Scientist: The target is a YciI family protein from Pseudomonadota: MLYVVTLTYSKPKDVVAAHLDSHKAWLVRCIQSGHILAAGPMEAGNAGIIIATSESRHELDALLQQDSFHQNGLVDYDIRAFSPALRAEDFPAAWAADAKPVPVAHKG

The starting nanobody, numbered sequentially along its chain, is: QVQLQESGGGLVQAGGSLRLSCAASGNTFYTILMGWYRQAPGKEREFVAAITDVGFAVYADSVKGRFTISRDNAKNTVYLQMNSLKPEDTAVYYCASGTHRYWGQGTQVTVSS

The two are predicted to dock like this:
């Protein structure tokens, strides 16, 4: 199961910025553990996105509780789960084991 | 890579208690979240409990108030204290670390009525 997690900031940017280093450190740990695929700010708006995988929603919720943004009440979460049916061939199979790989077109 | 070894399973009468252990070795980045899942014969594997390396714990509704997950970070070991056991708790219990790629071999828990 993959999860799209949207974190919408509910506090002023300077309050959020005070916790950014601890938030990034938490993201790095979760990437290294294999729970997070990618994370970054939304191009527009006052929010960030995390692409995650977890064996269960329970485990995802526990990981999110470690995030300093959660602990300090700086964000509201929107969490959307999906089961990948298709994946690009180069997308790691471990993150979408049941998805059908689709070959990527090459420019010569 | 991480290796996981479960212990502490066995046969117990209903209402009894067991304590499971799971020792992790290898890359500690895969132990930020550790947990327990179980599988009864003819059923799918189900979530039981999980704990983060800073102590946040979550439980399946079916075990809340009866089971307690804990960990000793110095030993890189996670424990599941199972109290007030019921026949429906009979299953193979699996320790898990990181994503579902790191599983122990499982330990049998049998609760007789």
């Amino acid at each position: 199961m993959l999860y799209v997690v949207t974190l919408t900031y509910s506090k002023p940017k300077d309050v959020v910025a005070a916790h950014l280093d601890s938030h990034k450190a938490w993201l790095v740990r979760c990437i290294q553990s294999g729970h997070i695929l990618a994370a970054g700010p939304m191009e527009a708006g006052n929010a960030g996105i995390i692409i995650a995988t977890s064996e269960s929603r329970h485990e995802l919720d526990a990981l999110l509780q470690q995030d300093s943004f959660h602990q300090n009440g700086l964000v509201d979460y929107d969490i959307r789960a999906f089961s990948p049916a298709l994946r690009a061939e180069d997308f790691p199979a471990a993150w979408a084991a049941d998805a059908k790989p689709v070959p990527v077109a090459h420019k010569g | 890579q991480v290796q996981l070894q479960e212990s502490g399973g066995g046969l117990v009468q209903a209402g009894g208690s067991l304590r499971l252990s799971c020792a992790a070795s290898g890359n500690t980045f895969y132990t930020i979240l550790m947990g327990w899942y179980r599988q009864a014969p003819g059923k799918e594997r189900e979530f039981v409990a999980a704990i983060t390396d800073v102590g946040f714990a979550v439980y399946a509704d079916s075990v809340k108030g009866r089971f307690t997950i804990s960990r000793d970070n110095a030993k890189n070991t996670v424990y599941l204290q199972m109290n007030s056991l019921k026949p429906e708790d009979t299953a193979v219990y699996y320790c898990a670390s990181g994503t579902h790629r790191y599983w122990g071999q499982g330990t049998q828990v049998t609760v007789s009525s």

Where does it sit?

Colleague: Against the target's helical residues R29 to S33 and H58 to Q66, and loops around H35 and E55. Every structure and binding verdict here comes from computation, not measurement.

Scientist: The first round is L33→T. This CDR1 leucine rests against the target's H35, E59 and L63.

Colleague: That is predicted to diminish binding, and no reliable pose emerges. Threonine is shorter and more polar, so it probably fills that space poorly.

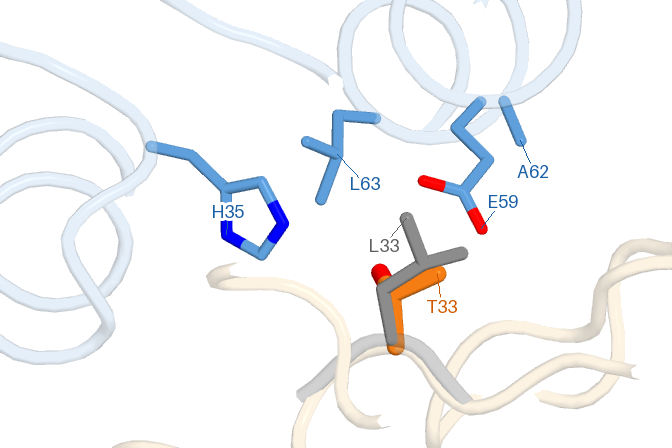
L33→T overlaid on the earlier pose near target H35, E59 and L63, with the old side chain gray, the new orange and target residues blue. Throughout, dashed lines are the polar contacts of just the one model drawn; the description keeps to bonds found in a majority of the models.

Scientist: Next is F29→A/V58→S/T99→A, spanning all three CDRs. F29 touches target Q32, V58 touches target H58 and A62, and T99 touches target G34, H35 and T53.

Colleague: It is far superior by the score and becomes the baseline. A29 only grazes target S33, S58 hydrogen-bonds to target H58, and A99 makes a backbone hydrogen bond to target H35. Framework R45 gains a salt bridge with target E55. Smaller side chains may allow closer polar pairing, but no single mutation can take the credit.

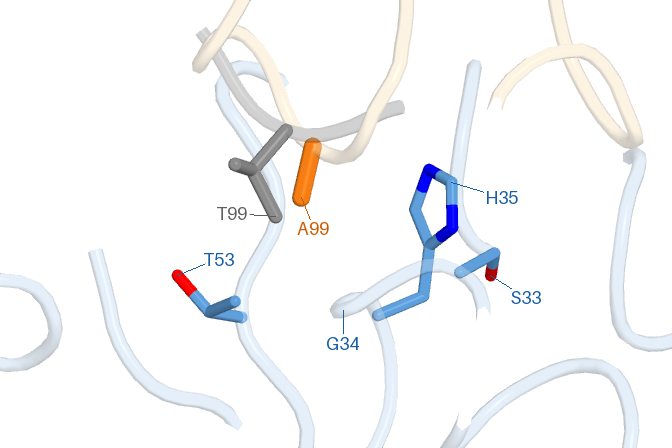
T99→A beside target G34, H35 and T53.

Scientist: What about F56→Y in CDR2, where the ring lies on target Q65 and Q66?

Colleague: The score is essentially level, so F56 stays. Tyrosine keeps that packing and hydrogen-bonds to target Q71, perhaps only repaying the cost of taking its hydroxyl out of water.

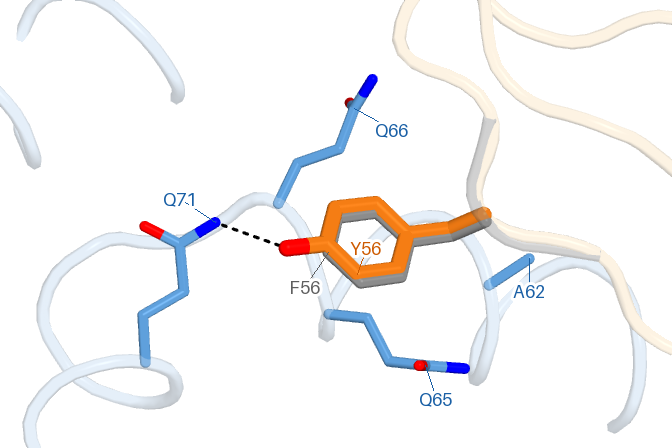
F56→Y beside target Q65, Q66 and Q71.

Scientist: Now A29→E/T52→I/A99→P. A29 grazes target S33, CDR2's T52 touches target A62 and hydrogen-bonds to Q66, and A99 has its backbone bond to target H35.

Colleague: The calculation strongly disfavors it and finds no dependable pose. Isoleucine lacks the hydroxyl and proline the backbone NH, so either could break a hydrogen bond, though the effects aren't separable.

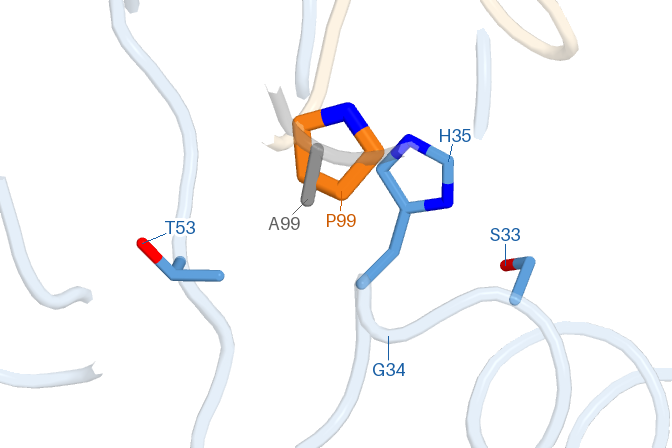
A99→P near target G34, H35 and T53.

Scientist: And F56→L/G98→R/R101→G? F56 covers target Q65 and Q66. In CDR3, G98 brushes target S33 and H35, and R101 brushes target S33, G34 and W95.

Colleague: Those are predicted to diminish binding sharply, leaving no trustworthy pose. Arginine might crowd position 98, but the other mutations could contribute.

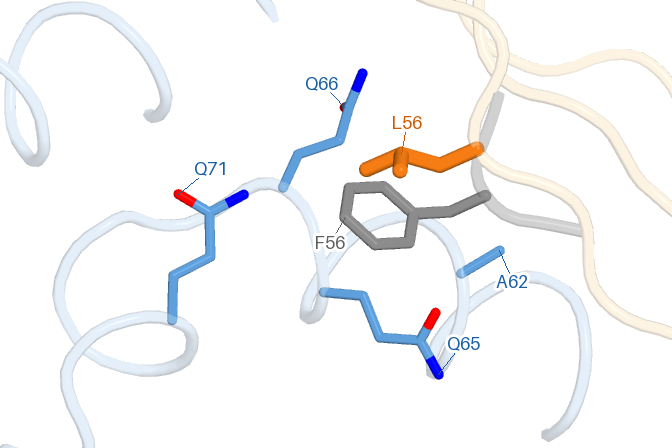
F56→L near target Q65, Q66 and Q71.

Scientist: Then H100→G, where the CDR3 histidine leans on target E55 and hydrogen-bonds to its backbone.

Colleague: Strongly favored by the calculation, it becomes the baseline. G100 hardly reaches E55, but binder Y37 now meets target S56, and A99 meets target T53. Binder L33 loses target H35, and F47 loses target E59. Removing the ring plausibly lets the nanobody settle against the target's T53 to S56 loop.

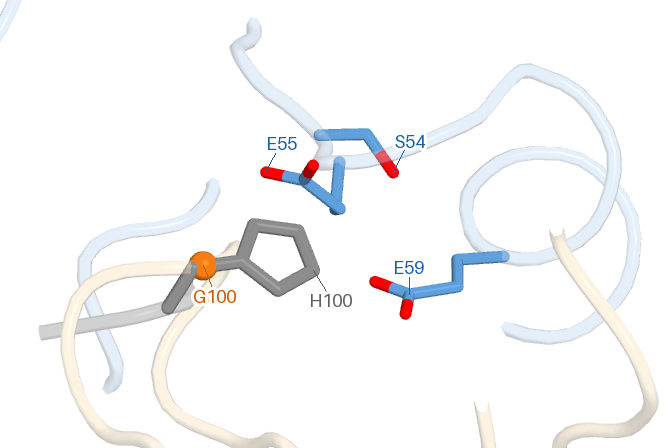
H100→G beside target S54, E55 and E59.

Scientist: How does V54→G fare? That CDR2 valine sits against target Q66.

Colleague: It is predicted to boost binding and is carried forward. The glycine backbone hydrogen-bonds to Q66, and binder T52 gains contact with target L63. A flexible turn without a side chain may approach the helix more closely.

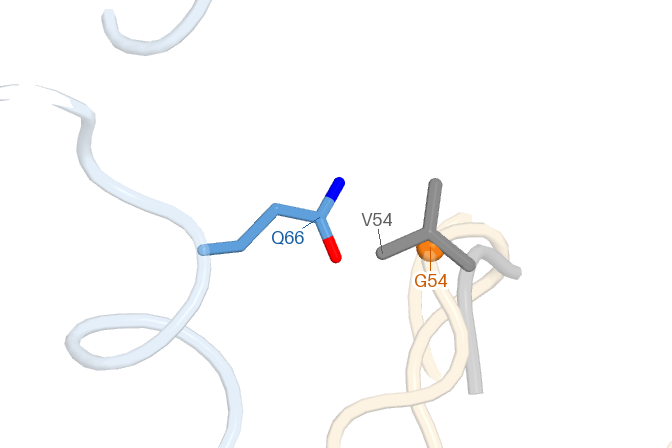
V54→G beside target Q66.

Scientist: Next, G98→N, at the glycine skimming target S33 and H35.

Colleague: That is inferior by the score. Asparagine hydrogen-bonds to the backbone of target S33, but CDR1 contacts shift. Binder I32 trades target R29 and L63 for C30 and H35, while binder L33 trades L63 for H35. The lost hydrophobic packing likely outweighs the new bond.

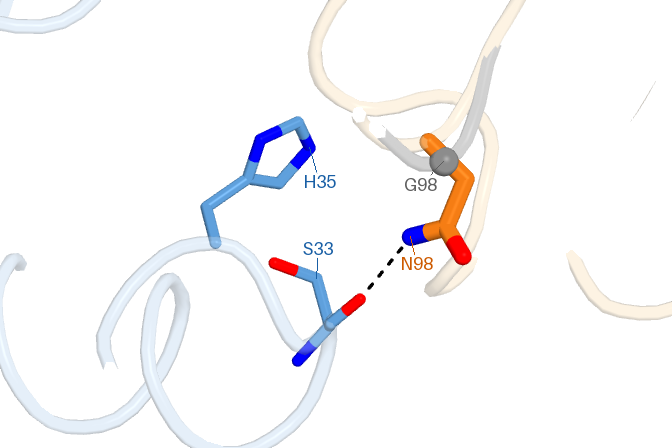
G98→N beside target S33 and H35.

Scientist: What does F56→Y do on this baseline, where the ring touches target Q71 as well as Q65 and Q66?

Colleague: Predicted binding is about unchanged, so we keep phenylalanine. The hydroxyl again bonds to Q71, but the shared ring seems to be what counts.

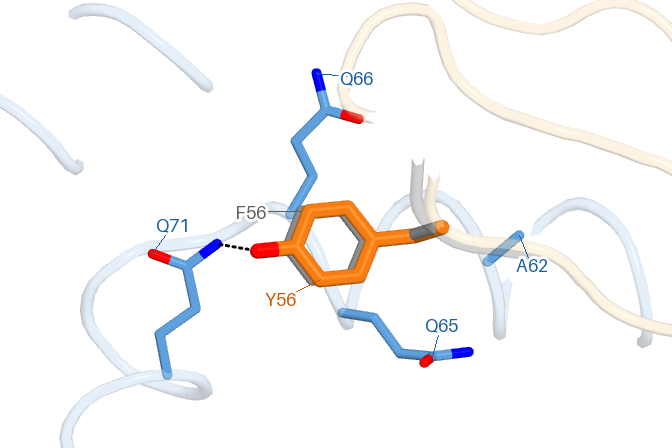
F56→Y beside target Q65, Q66 and Q71.

Scientist: Consider G54→H/A57→S/R101→V. G54 has its backbone bond to target Q66, CDR2's A57 skims target A62 and Q65, and R101 now rests on target G34, bonding to its backbone.

Colleague: The set is far inferior by the score, with no convincing pose. Histidine may undo the close approach at 54, though this round cannot isolate that.

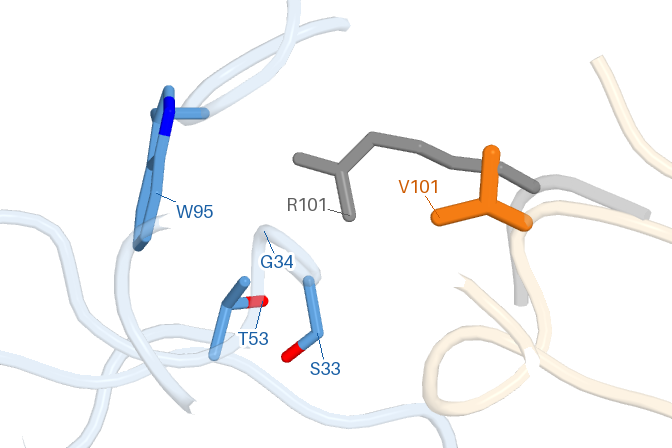
R101→V overlaid on the earlier pose near target S33, G34 and W95.

Scientist: And M34→I, a CDR1 residue with no lasting target contact?

Colleague: The calculation is indifferent, and M34 stays. Isoleucine doesn't engage the target either, so this looks like a tolerated hydrophobic swap.

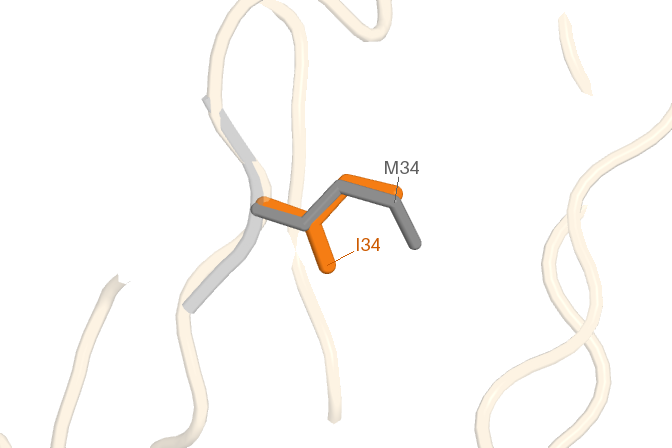
M34→I, with no target residue close enough to draw.

Scientist: Next comes A99→D. The alanine lies against target H35 and T53, with its backbone bond to H35.

Colleague: Aspartate is heavily disfavored by the calculation, and no pose is credible. It probably forces a charge into a snug spot near the target's acidic E55 and E59.

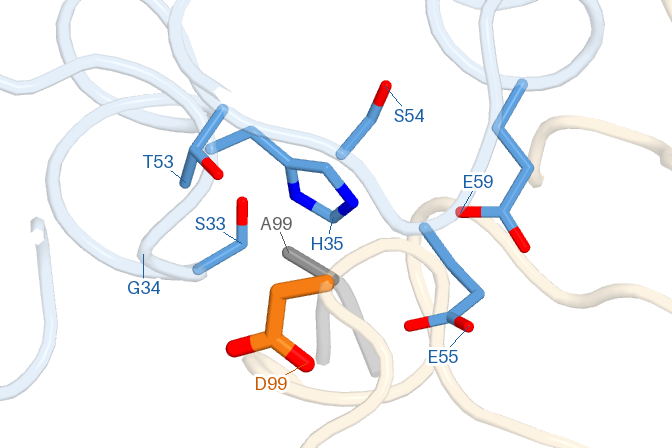
A99→D overlaid on the earlier pose near target H35, T53, E55 and E59.

Scientist: What about Y30→L, where CDR1 meets target S33?

Colleague: The score hardly moves, so Y30 remains. Leucine makes the same contact, suggesting that the aromatic ring is optional.

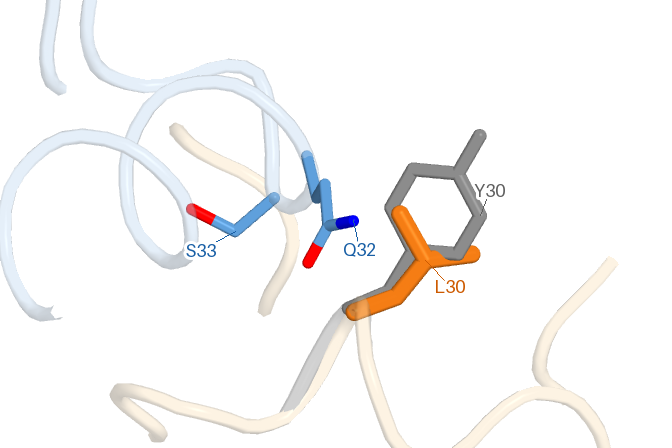
Y30→L beside target Q32 and S33.

Scientist: Then R101→K, replacing the arginine bonded to target G34's backbone.

Colleague: No real change in binding is predicted, and R101 stays. Lysine makes no persistent contact, and binder G54's bond to target Q66 also disappears. Apparently neither bond is essential, so glycine's benefit at 54 may lie more in shape.

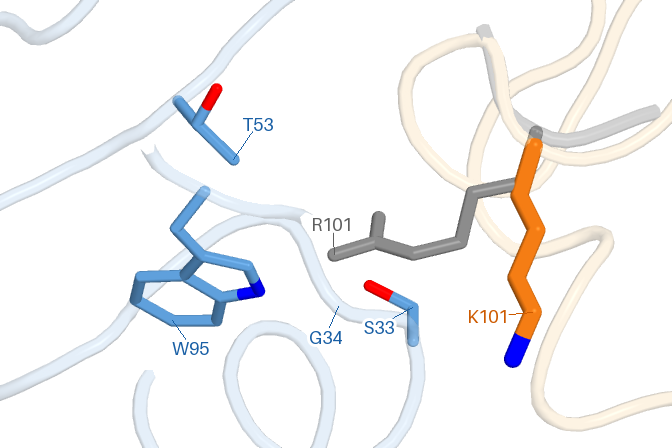
R101→K near target S33, G34 and W95.

Scientist: And A57→K, at the alanine just reaching target A62 and Q65?

Colleague: It is roughly even by the score and isn't adopted. Lysine touches them just as lightly, presumably extending into solvent.

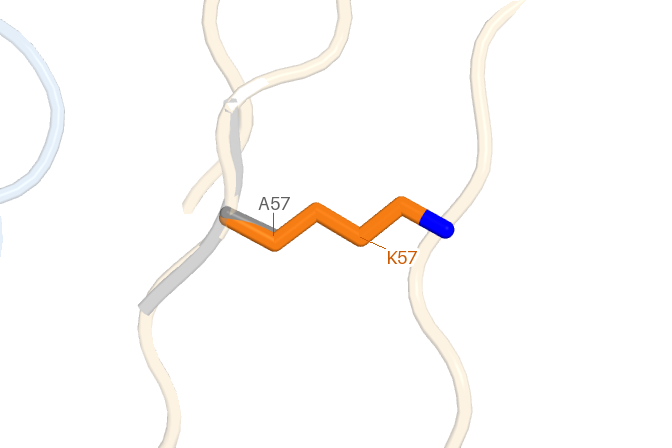
A57→K, with no target residue close enough to draw.

Scientist: A29→F restores the starting residue, where alanine now grazes target Q32 and S33.

Colleague: The calculation has no clear preference, so A29 stays. The ring regains target Q32, while binder G54 loses its bond to target Q66. This hints that the earlier triple's gain came mainly from positions 58 or 99, although the baseline has since changed.

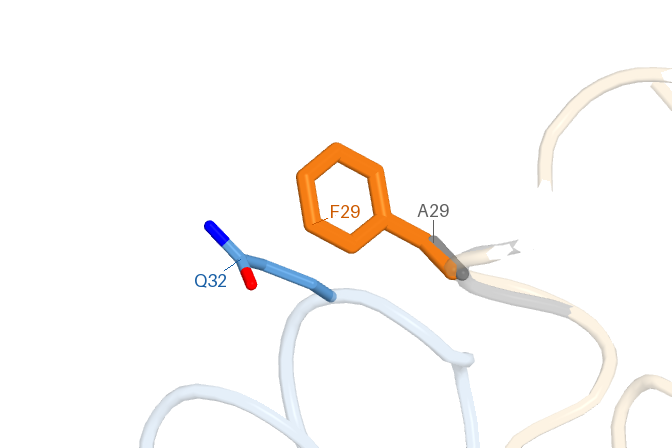
A29→F beside target Q32.

Scientist: Now F56→L/Y59→N/R101→Q. F56 covers target Q65, Q66 and Q71, CDR2's Y59 brushes target H58, and R101 bonds to target G34.

Colleague: Together they are predicted to diminish binding. L56 misses Q71, N59 still only brushes H58, and Q101 merely skims target S33 and G34. Binder T52 loses target L63, G54 its bond to target Q66, and S58 its bond to target H58's backbone. CDR2 seems to loosen, but the responsible mutation is unclear.

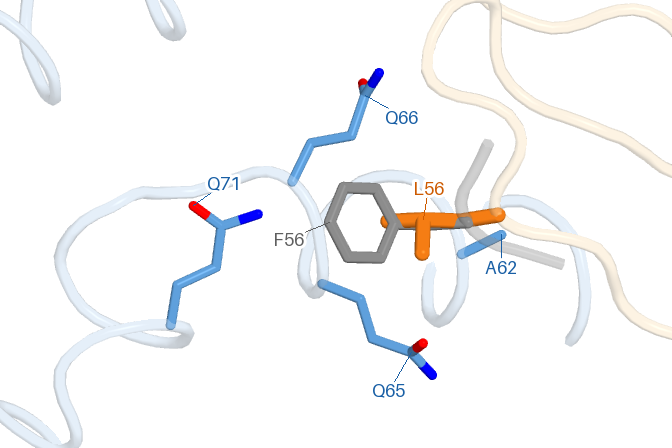
F56→L beside target Q65, Q66 and Q71.

Scientist: What of G100→H, putting histidine back where glycine scarcely touches target E55?

Colleague: The reversal is disfavored by the calculation. Histidine finds no stable contact, and the binder loses Y37's packing on target S56, A99's on target T53, and G54's bond to target Q66. That supports the idea that bulk here hinders close seating.

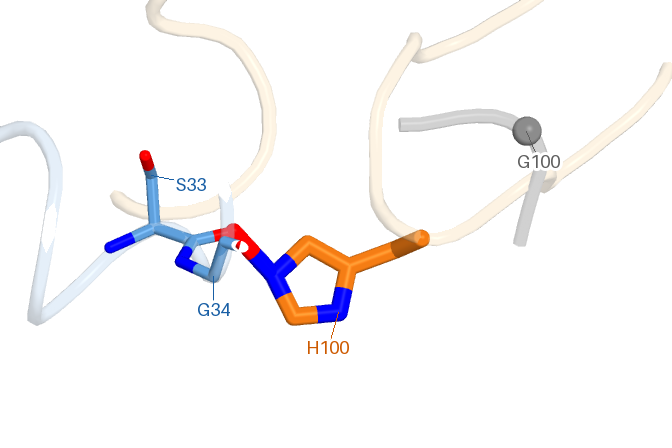
G100→H near target S33 and G34, with the old binder overlaid on the new pose.

Scientist: Which design is best overall?

Colleague: The one carrying F29→A/V54→G/V58→S/T99→A/H100→G, far superior to the start by the score and with a confidently modeled interface: QVQLQESGGGLVQAGGSLRLSCAASGNTAYTILMGWYRQAPGKEREFVAAITDGGFASYADSVKGRFTISRDNAKNTVYLQMNSLKPEDTAVYYCASGAGRYWGQGTQVTVSS

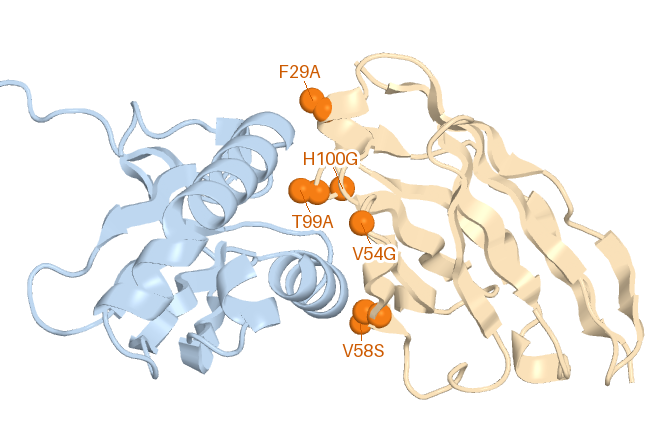
The final complex, with the target pale blue, the binder pale orange and side chains differing from the start as orange spheres.

Scientist: So what does this target want from a binder?

Colleague: The predictions favor hydrophobic I32 and L33 against target L63, with polar partners around them. Binder T52 and D53 hydrogen-bond to target Q66, D53 pairs with target R29, and S58 bonds to target H58. In the framework, Y37 bonds to target S56 and E59, R45 pairs with target E55, and F47 and W103 add packing. Several of these were never varied alone, so their importance is inferred from contacts.

Either aromatic tried at binder position 56 suits the target's glutamines, while positions 29, 30, 34, 57 and 101 each tolerate an alternative. The calculations prefer small residues where the loops come close: glycine at 54, 98 and 100, and alanine at 99. They argue against threonine at 33, negative charge at 99, bulk at 100, and gaining a hydrogen bond at the expense of packing on target L63.